Client: What is the target?

Consultant: It is archease from Ignavibacteria, possibly just one domain of the protein.

Client: Here is the target sequence: MPYKFIEHPADIAVEVDGSSIEELFKSACYAWREAAMDLTSFNKESSKKFIFNGITPEILLIELLSELNFQLYSKKWVFVTIQNLLIEKTDNDYHLEIELFGQTFHPEIHRMKEEIKAITYHQMKIEKIGNQLKTMIVFDV

This is the starting minibinder, 86 residues long: MSRARRLAAIIRQLLARLIEVEREMERYIRYVRRRARRRFGGPDPEDVRRYFLKKLARDREYRGYRSYYRNLRHRLILNLRALAAQ

Here is the predicted structure of the unmutated complex.
């Protein structure tokens, strides 16, 4: 399972997995989207490309998820598919490029779930367990 | 490139983004203010302002800008701390 929602008393917690750092990041994007909305009747209307730089992979993940959240709530845009996701490490710093296909969110036909106010840094630590990378993510609602 | 130079570049990028988002947020605030003024056109300016502030606080798009701005500021602080430790 690429992600699994975990019981949490106040917010939404999800454990995400990936066979590589890129797959972990994809799993996190899908987990965020499942927490944020029901994806029905969506089409690929447009593409967006984002570039992030950070000193840790955890910071990059928060940057990516924060951007997706911003796109949804302030720009009314949601991704449908992840076309490309590339992460490069240079010494101790990281570079992320992502291309997304998606569409404008229409509240009259698309259903939002509980509003995600922020992606928290709390408990986010990407660890290798066996052949998988794993982290916990908490969405502040 | 040294780690300090890379951190400085990240910090510059975050600052530029903060400025950009702040400008976008200001434009959106002005939009909400114009709509509030049109809908509540009462005679007392303080009542109009109070109505506007109430509508702004409840506006999901505005909250999105606020949350994103806070996140950028937090990332800036983290990178500044990392640079200071070099």
């Amino acid at each position: 399972m690429p992600y699994k929602f975990i019981e949490h008393p106040a917010d939404i917690a999800v454990e995400v997995d990936g066979s590589s750092i890129e797959e972990l990041f994809k799993s996190a994007c899908y987990a965020w989207r499942e927490a944020a909305m029901d994806l029905t009747s969506f089409n690929k209307e447009s593409s967006k490309k984002f570039i992030f730089n950070g000193i840790t992979p955890e910071i990059l993940l928060i940057e990516l998820l924060s951007e997706l959240n911003f796109q949804l709530y302030s720009k009314k845009w949601v991704f449908v598919t992840i076309q490309n996701l590339l992460i490069e490490k240079t010494d101790n710093d990281y570079h992320l490029e992502i291309e997304l296909f998606g569409q404008t969110f229409h509240p009259e036909i698309h259903r939002m779930k509980e509003e995600i106010k922020a992606i928290t840094y709390h408990q986010m630590k990407i660890e290798k367990i066996g052949n998988q990378l794993k982290t916990m993510i908490v969405f502040d609602v | 490139m040294s780690r300090a130079r890379r951190l400085a570049a990240i910090i510059r990028q975050l600052l530029a983004r903060l400025i950009e988002v702040e400008r976008e947020m200001e434009r959106y605030i002005r939009y909400v203010r114009r709509r509030a003024r049109r809908r509540f056109g009462g005679p007392d300016p303080e009542d109009v302002r109070r109505y506007f502030l109430k509508k702004l606080a409840r506006d999901r798009e505005y909250r999105g800008y606020r949350s994103y701005y806070r996140n950028l500021r937090h990332r800036l602080i983290l990178n500044l701390r990392a640079l200071a430790a070099q």

Where does it sit?

Consultant: Its first and third helices lie against the target helix carrying E63, S66, E67 and F70, and reach nearby strands and loops. Every structure and outcome here is computed, not measured. Mutations are always in the binder, and each candidate is compared with the reference, the best design so far.

Client: What does R63H do in helix 3?

Consultant: It is predicted to bind much worse. The arginine forms a salt bridge with target E115, which a shorter, mostly neutral histidine might struggle to replace. The candidate cannot be placed reliably, though, so the cause is uncertain.

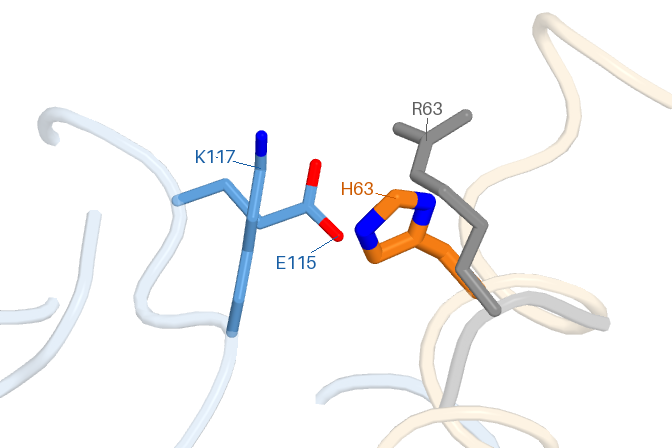
R63H is shown near target E115 and K117, with the old side chain gray, the new one orange and target residues blue. Here and below, any dashes link polar atoms that lie close in one sampled model; the text goes by what most predictions agree on, which may be fewer bonds.

Client: And E61I, S67N, N71I and L78M together, all in helix 3?

Consultant: This candidate is predicted to bind better and becomes the reference. I61 trades a salt bridge with target K76 for packing against it, keeping its contacts with target S74. N67 retains the hydrogen bond to target K117's backbone and adds packing. I71 rests against target S66 instead of hydrogen bonding to it, while M78 loses leucine's contact with target I59. Closer packing may explain the gain, but no single mutation can be credited.

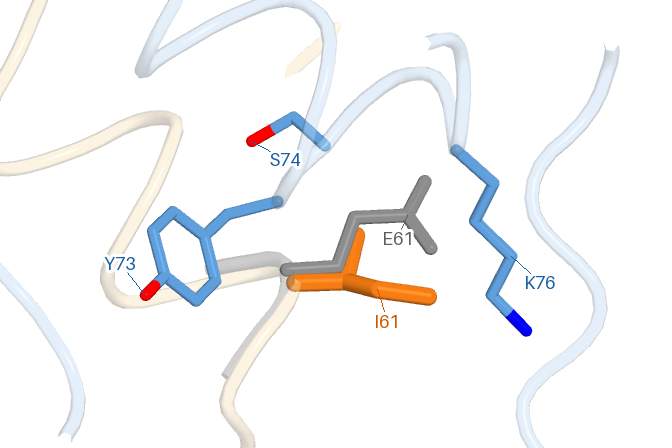
E61I is shown with target Y73, S74 and K76.

Client: What about L14F with R17I in helix 1?

Consultant: The pair is predicted to bind far worse, with no dependable placement. L14 only grazes target E63, whereas R17 forms a salt bridge with target E67 that isoleucine cannot make. Losing that pairing or adding phenylalanine's bulk could be responsible.

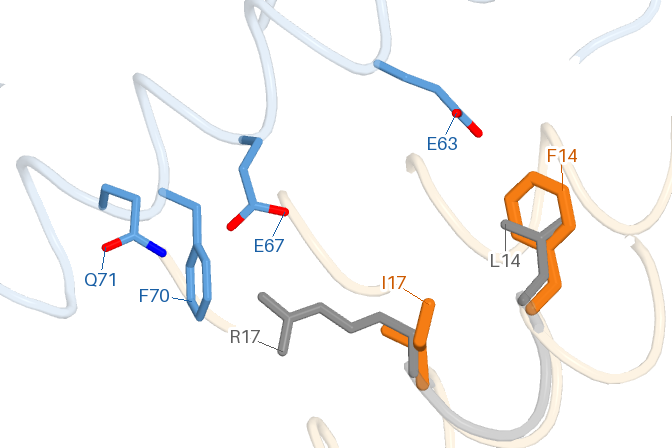
R17I and L14F are overlaid on the reference pose near target E63, E67, F70 and Q71.

Client: How do R3Q and R63Y fare?

Consultant: They are predicted to bind much worse, and the binder's position is unresolved. R3, in helix 1, only brushes target I55 and N92 in this reference. Removing R63's charge opposite target E115 is a plausible cost, but the two effects cannot be separated.

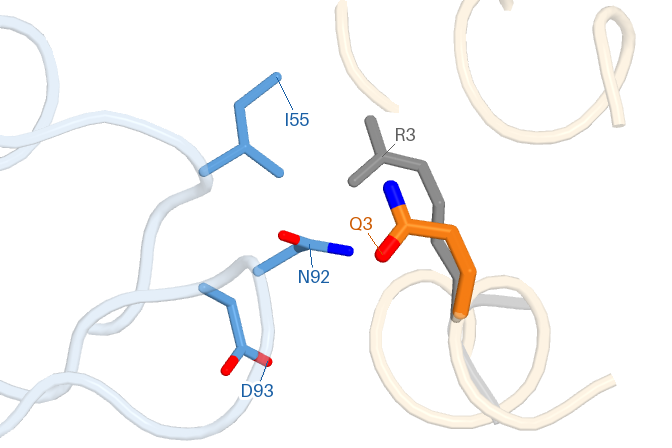
R3Q is shown with target I55, N92 and D93.

Client: What happens with I10Q, I61S, Y68W and I71F?

Consultant: That combination is predicted to bind far worse. In helix 1, Q10 loosens isoleucine's contact with target N53. S61 exchanges packing for additional hydrogen bonds, to target K76 and the backbone of Y73. W68 still lies against target S66, E67 and F70 but loses tyrosine's hydrogen bond to E67. F71 extends its reach to target I62 and E63, so the losses at binder positions 10, 61 or 68 are likelier causes.

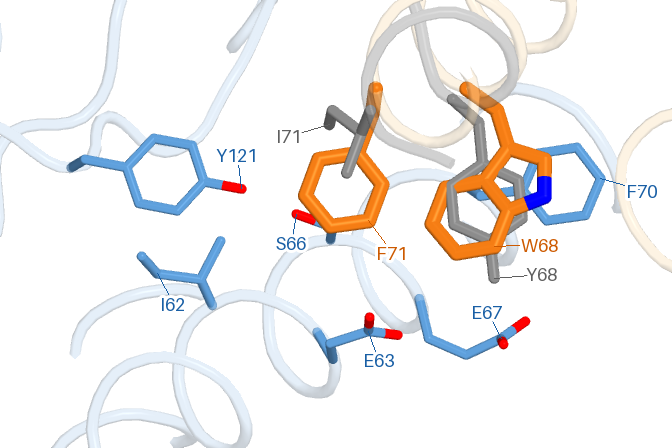
Y68W and I71F are shown with target I62, E63, S66, E67, F70 and Y121.

Client: And R3Y with R75N?

Consultant: These are predicted to bind better, and both enter the reference. Y3 settles against target N92, which arginine only skimmed. In helix 3, N75 gives up packing with target I59 and E63 and a salt bridge to E63, and hydrogen bonds to target Y121 instead. That bridge appears dispensable, although either mutation could drive the gain.

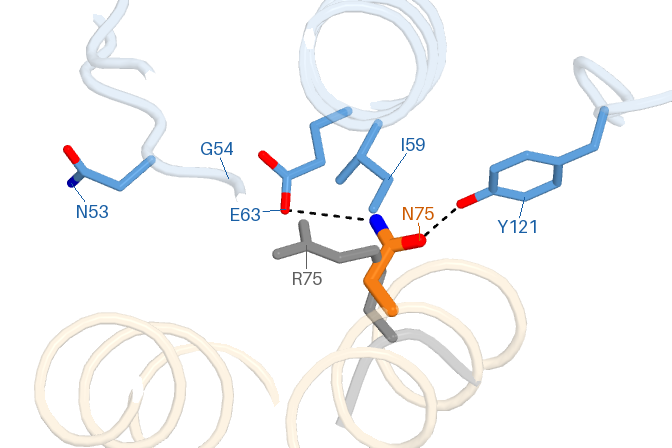
R75N is shown with target I59, E63 and Y121.

Client: What do R6L and N75Y do?

Consultant: They yield a candidate predicted to bind much worse, without a trustworthy pose. Leucine cannot reproduce the salt bridge from R6, in helix 1, to target D93. Tyrosine may also be too large where N75 hydrogen bonds to target Y121.

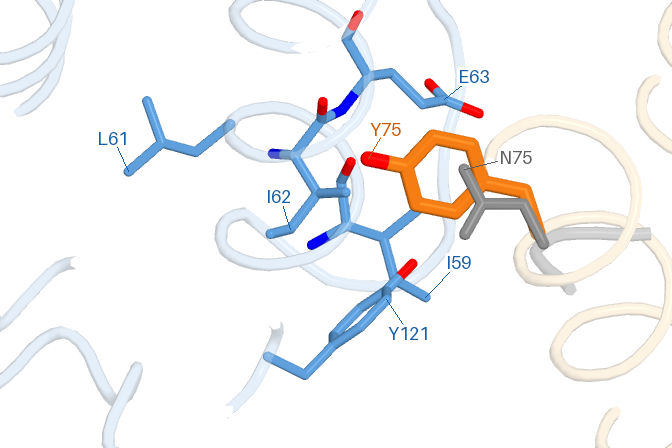
N75Y is overlaid on the reference pose near target I59, I62, E63 and Y121.

Client: How about E24Y in helix 1?

Consultant: Alone, it is predicted to bind far worse. E24 forms a salt bridge with target K75, and tyrosine replaces that negative charge with a bulky neutral ring. The charge pair probably matters, though the new pose is too uncertain to confirm it.

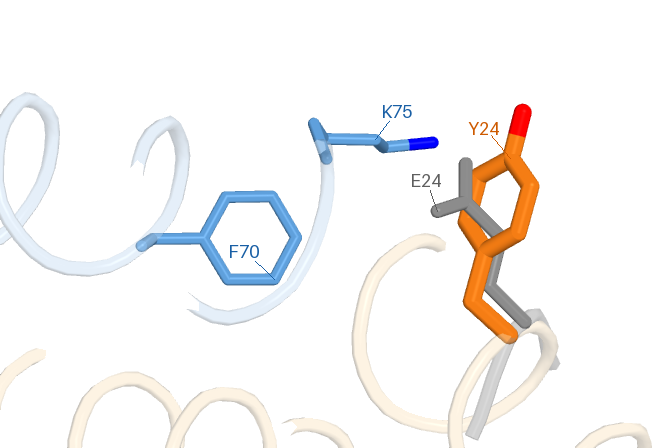
E24Y is shown with target F70 and K75.

Client: And I71F by itself?

Consultant: It is predicted to bind much better and becomes the reference. Isoleucine now makes only glancing contact with target I62, S66 and I119, while phenylalanine lies against I62, E63 and S66. The larger ring probably fills space along the target helix. Elsewhere, binder M1 gains a backbone hydrogen bond to target N92, and Y3 reaches target I55. Binder N67 and N75 lose their hydrogen bonds to target K117 and Y121, with N75 turning to target E63. Evidently a useful mutation can be masked by its companions, as in the earlier combination.

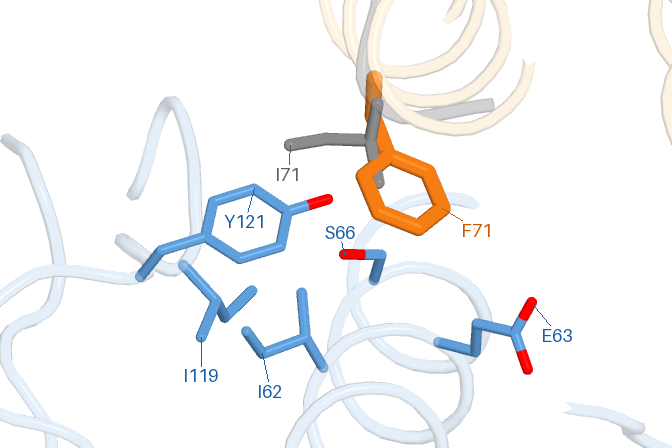
I71F is shown with target I62, E63, S66, I119 and Y121.

Client: What does H74L do in helix 3?

Consultant: It is predicted to bind about as well, so the reference stays. Histidine leans on target Y121, while leucine makes no consistent contact here. That interaction seems to contribute little.

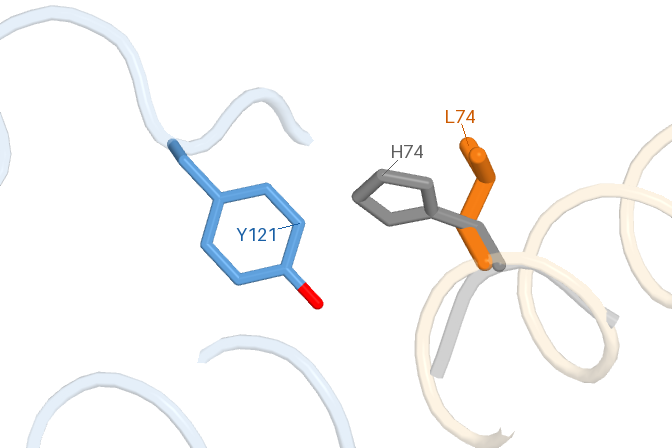
H74L is shown with target Y121.

Client: What about S2T, R60P, G64A and Y68K?

Consultant: Together they are predicted to bind far worse, with no reliable arrangement on the target. S2 only brushes target N92. Proline removes R60's packing against target Y73 and M112 and could distort helix 3. Alanine adds bulk where G64 passes close to target F70, Y73 and S74. Lysine lacks the ring that Y68 spreads across target S66, E67 and F70. Any of these could contribute.

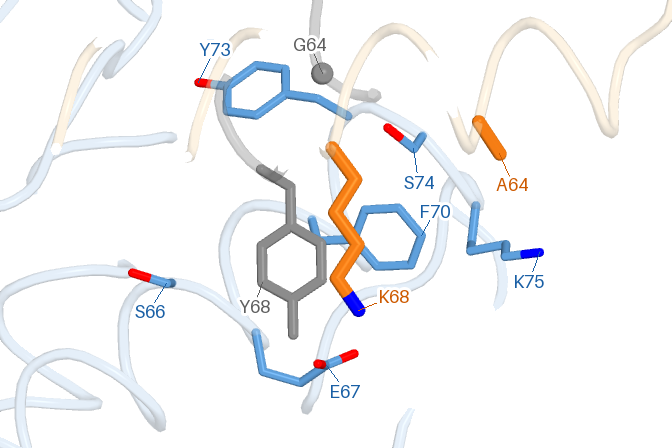
Y68K and G64A are shown with target S66, E67, F70, Y73 and S74.

Client: And R49Q in helix 2?

Consultant: Predicted binding is essentially unchanged, and the mutation is not kept. Neither side chain makes lasting contact with the target, consistent with a position outside the interface.

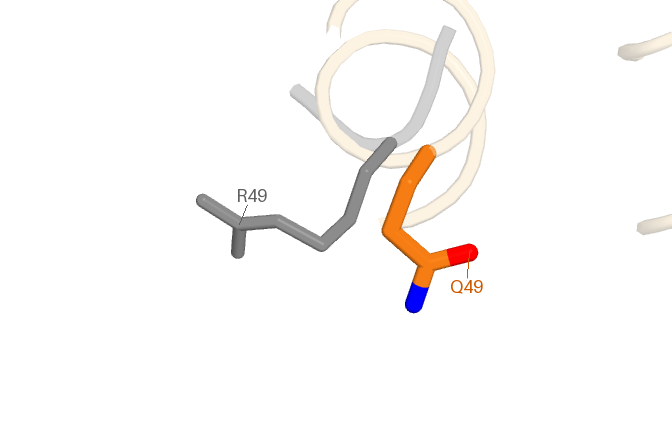
R49Q is shown with no target residue close enough to draw.

Client: How do M1Y, R6Y, I61S and H74L fare?

Consultant: This set is predicted to bind worse. Y1 loses the backbone hydrogen bond to target N92. Y6 only skims target N92 and D93, giving up arginine's packing and salt bridge. S61 again trades packing for hydrogen bonds, while L74 keeps contact with target Y121 this time. Since H74L alone is neutral, the other mutations are likelier causes.

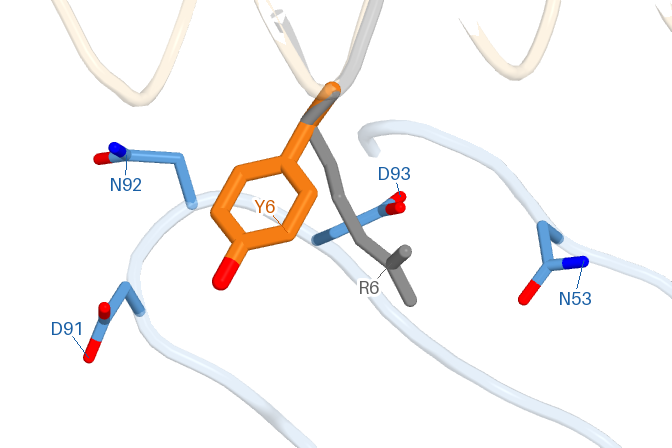
R6Y is shown with target N53, D91, N92 and D93.

Client: What about Y3L, R60M, F71Y and N75S?

Consultant: They are predicted to bind about equally well, leaving the reference in place. L3 keeps target N92 but loses I55, and M60 keeps target Y73 but loses M112. S75 drops the hydrogen bond to target E63. Y71 preserves phenylalanine's contacts with target I62, E63 and S66, suggesting that either ring fits. Binder R63 also gains packing against target E115, which may offset some losses.

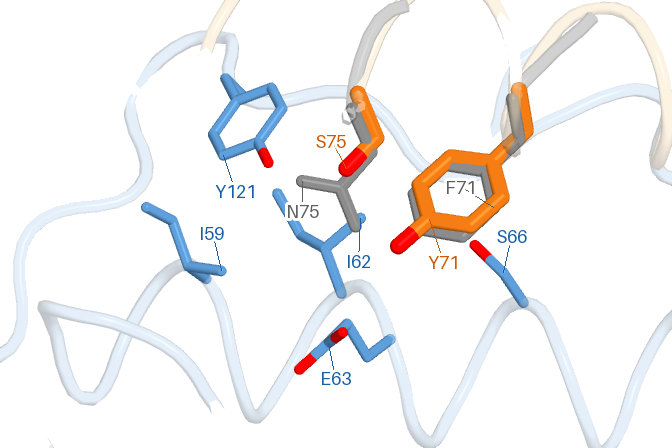
F71Y and N75S are shown with target I59, I62, E63, S66 and Y121.

Client: And Y3F, R6A, R60E and N75E?

Consultant: The result is predicted to bind much worse, and its placement is doubtful. F3 removes the hydroxyl from a ring touching target I55 and N92, and A6 cannot pair with target D93. E60 reverses the charge beside target Y73 and M112, while E75 puts an acid where asparagine bonds to target E63. Lost attraction and new repulsion are both plausible.

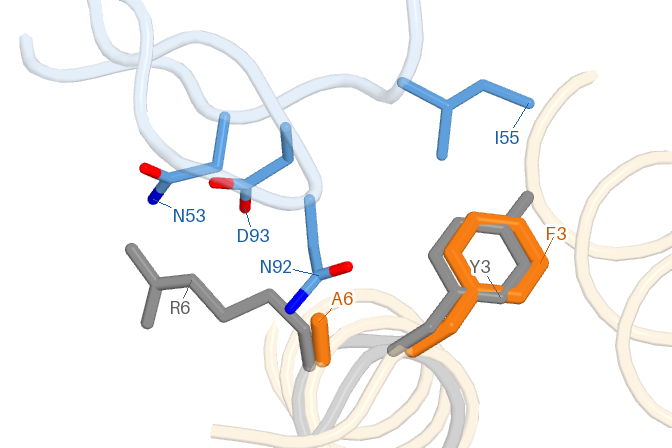
R6A and Y3F are overlaid on the reference pose near target N53, I55, N92 and D93.

Client: What happens with R63H and H74L together?

Consultant: This candidate is predicted to bind much like the reference and is not adopted. H63 replaces the salt bridge to target E115 with a hydrogen bond and packing. L74 loses target Y121, and binder R60 loses target Y73. The same R63H is predicted to be very costly in the starting design, so perhaps the intervening mutations make the interface more forgiving.

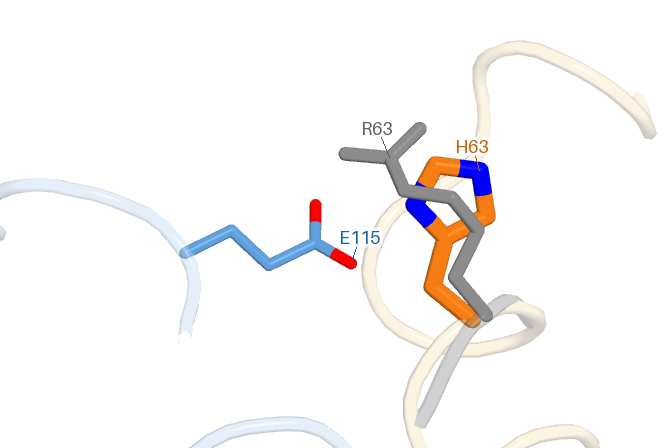
R63H is shown with target E115.

Client: And S2T, Y3F, R6W and I10V?

Consultant: They are predicted to bind far worse, with no credible pose. T2 and F3 alter residues beside target N92, and W6 removes the charge facing target D93. Valine shortens I10, which rests against target N53, G54 and I55. Helix 1 may lose its fit, but no individual cause is established.

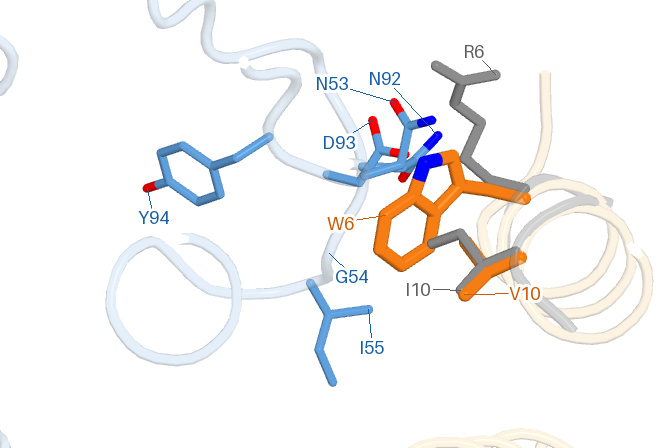
R6W and I10V are overlaid on the reference pose near target N53, G54, I55, N92 and D93.

Client: Which design is best overall?

Consultant: The one from I71F alone, which is predicted to bind far better than the start, with a confidently modelled interface. Relative to the start, it carries R3Y, E61I, S67N, N71F, R75N and L78M.

Its sequence is: MSYARRLAAIIRQLLARLIEVEREMERYIRYVRRRARRRFGGPDPEDVRRYFLKKLARDRIYRGYRNYYRFLRHNLIMNLRALAAQ

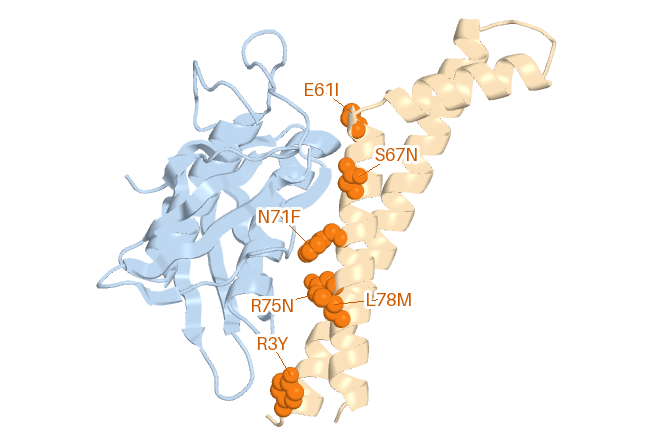
The whole final complex shows the target in pale blue and the binder in pale orange, with side chains that differ from the start as orange spheres.

Client: What does this target want from a binder?

Consultant: The predictions favor aromatic rings along the target's helix: phenylalanine, or possibly tyrosine, at binder position 71 against target I62, E63 and S66, and Y68 against target F70, hydrogen bonded to E67. They also favor binder I10 against target N53 through I55, and I61 against target S74 and K76.

Charged partners suit the rest: binder E24 for target K75, R6 for target D93, and R17 for target E67. Only F71 and E24 among these preferences have support from single mutations. Binder R63 is the safer partner for target E115, although histidine can serve in the later background.

Binder positions 49 and 74 look tolerant, and position 3 accommodates tyrosine or leucine. The predictions argue against removing those three charge pairs and, more tentatively, against proline in helix 3 or a bulky or acidic side chain at binder position 75.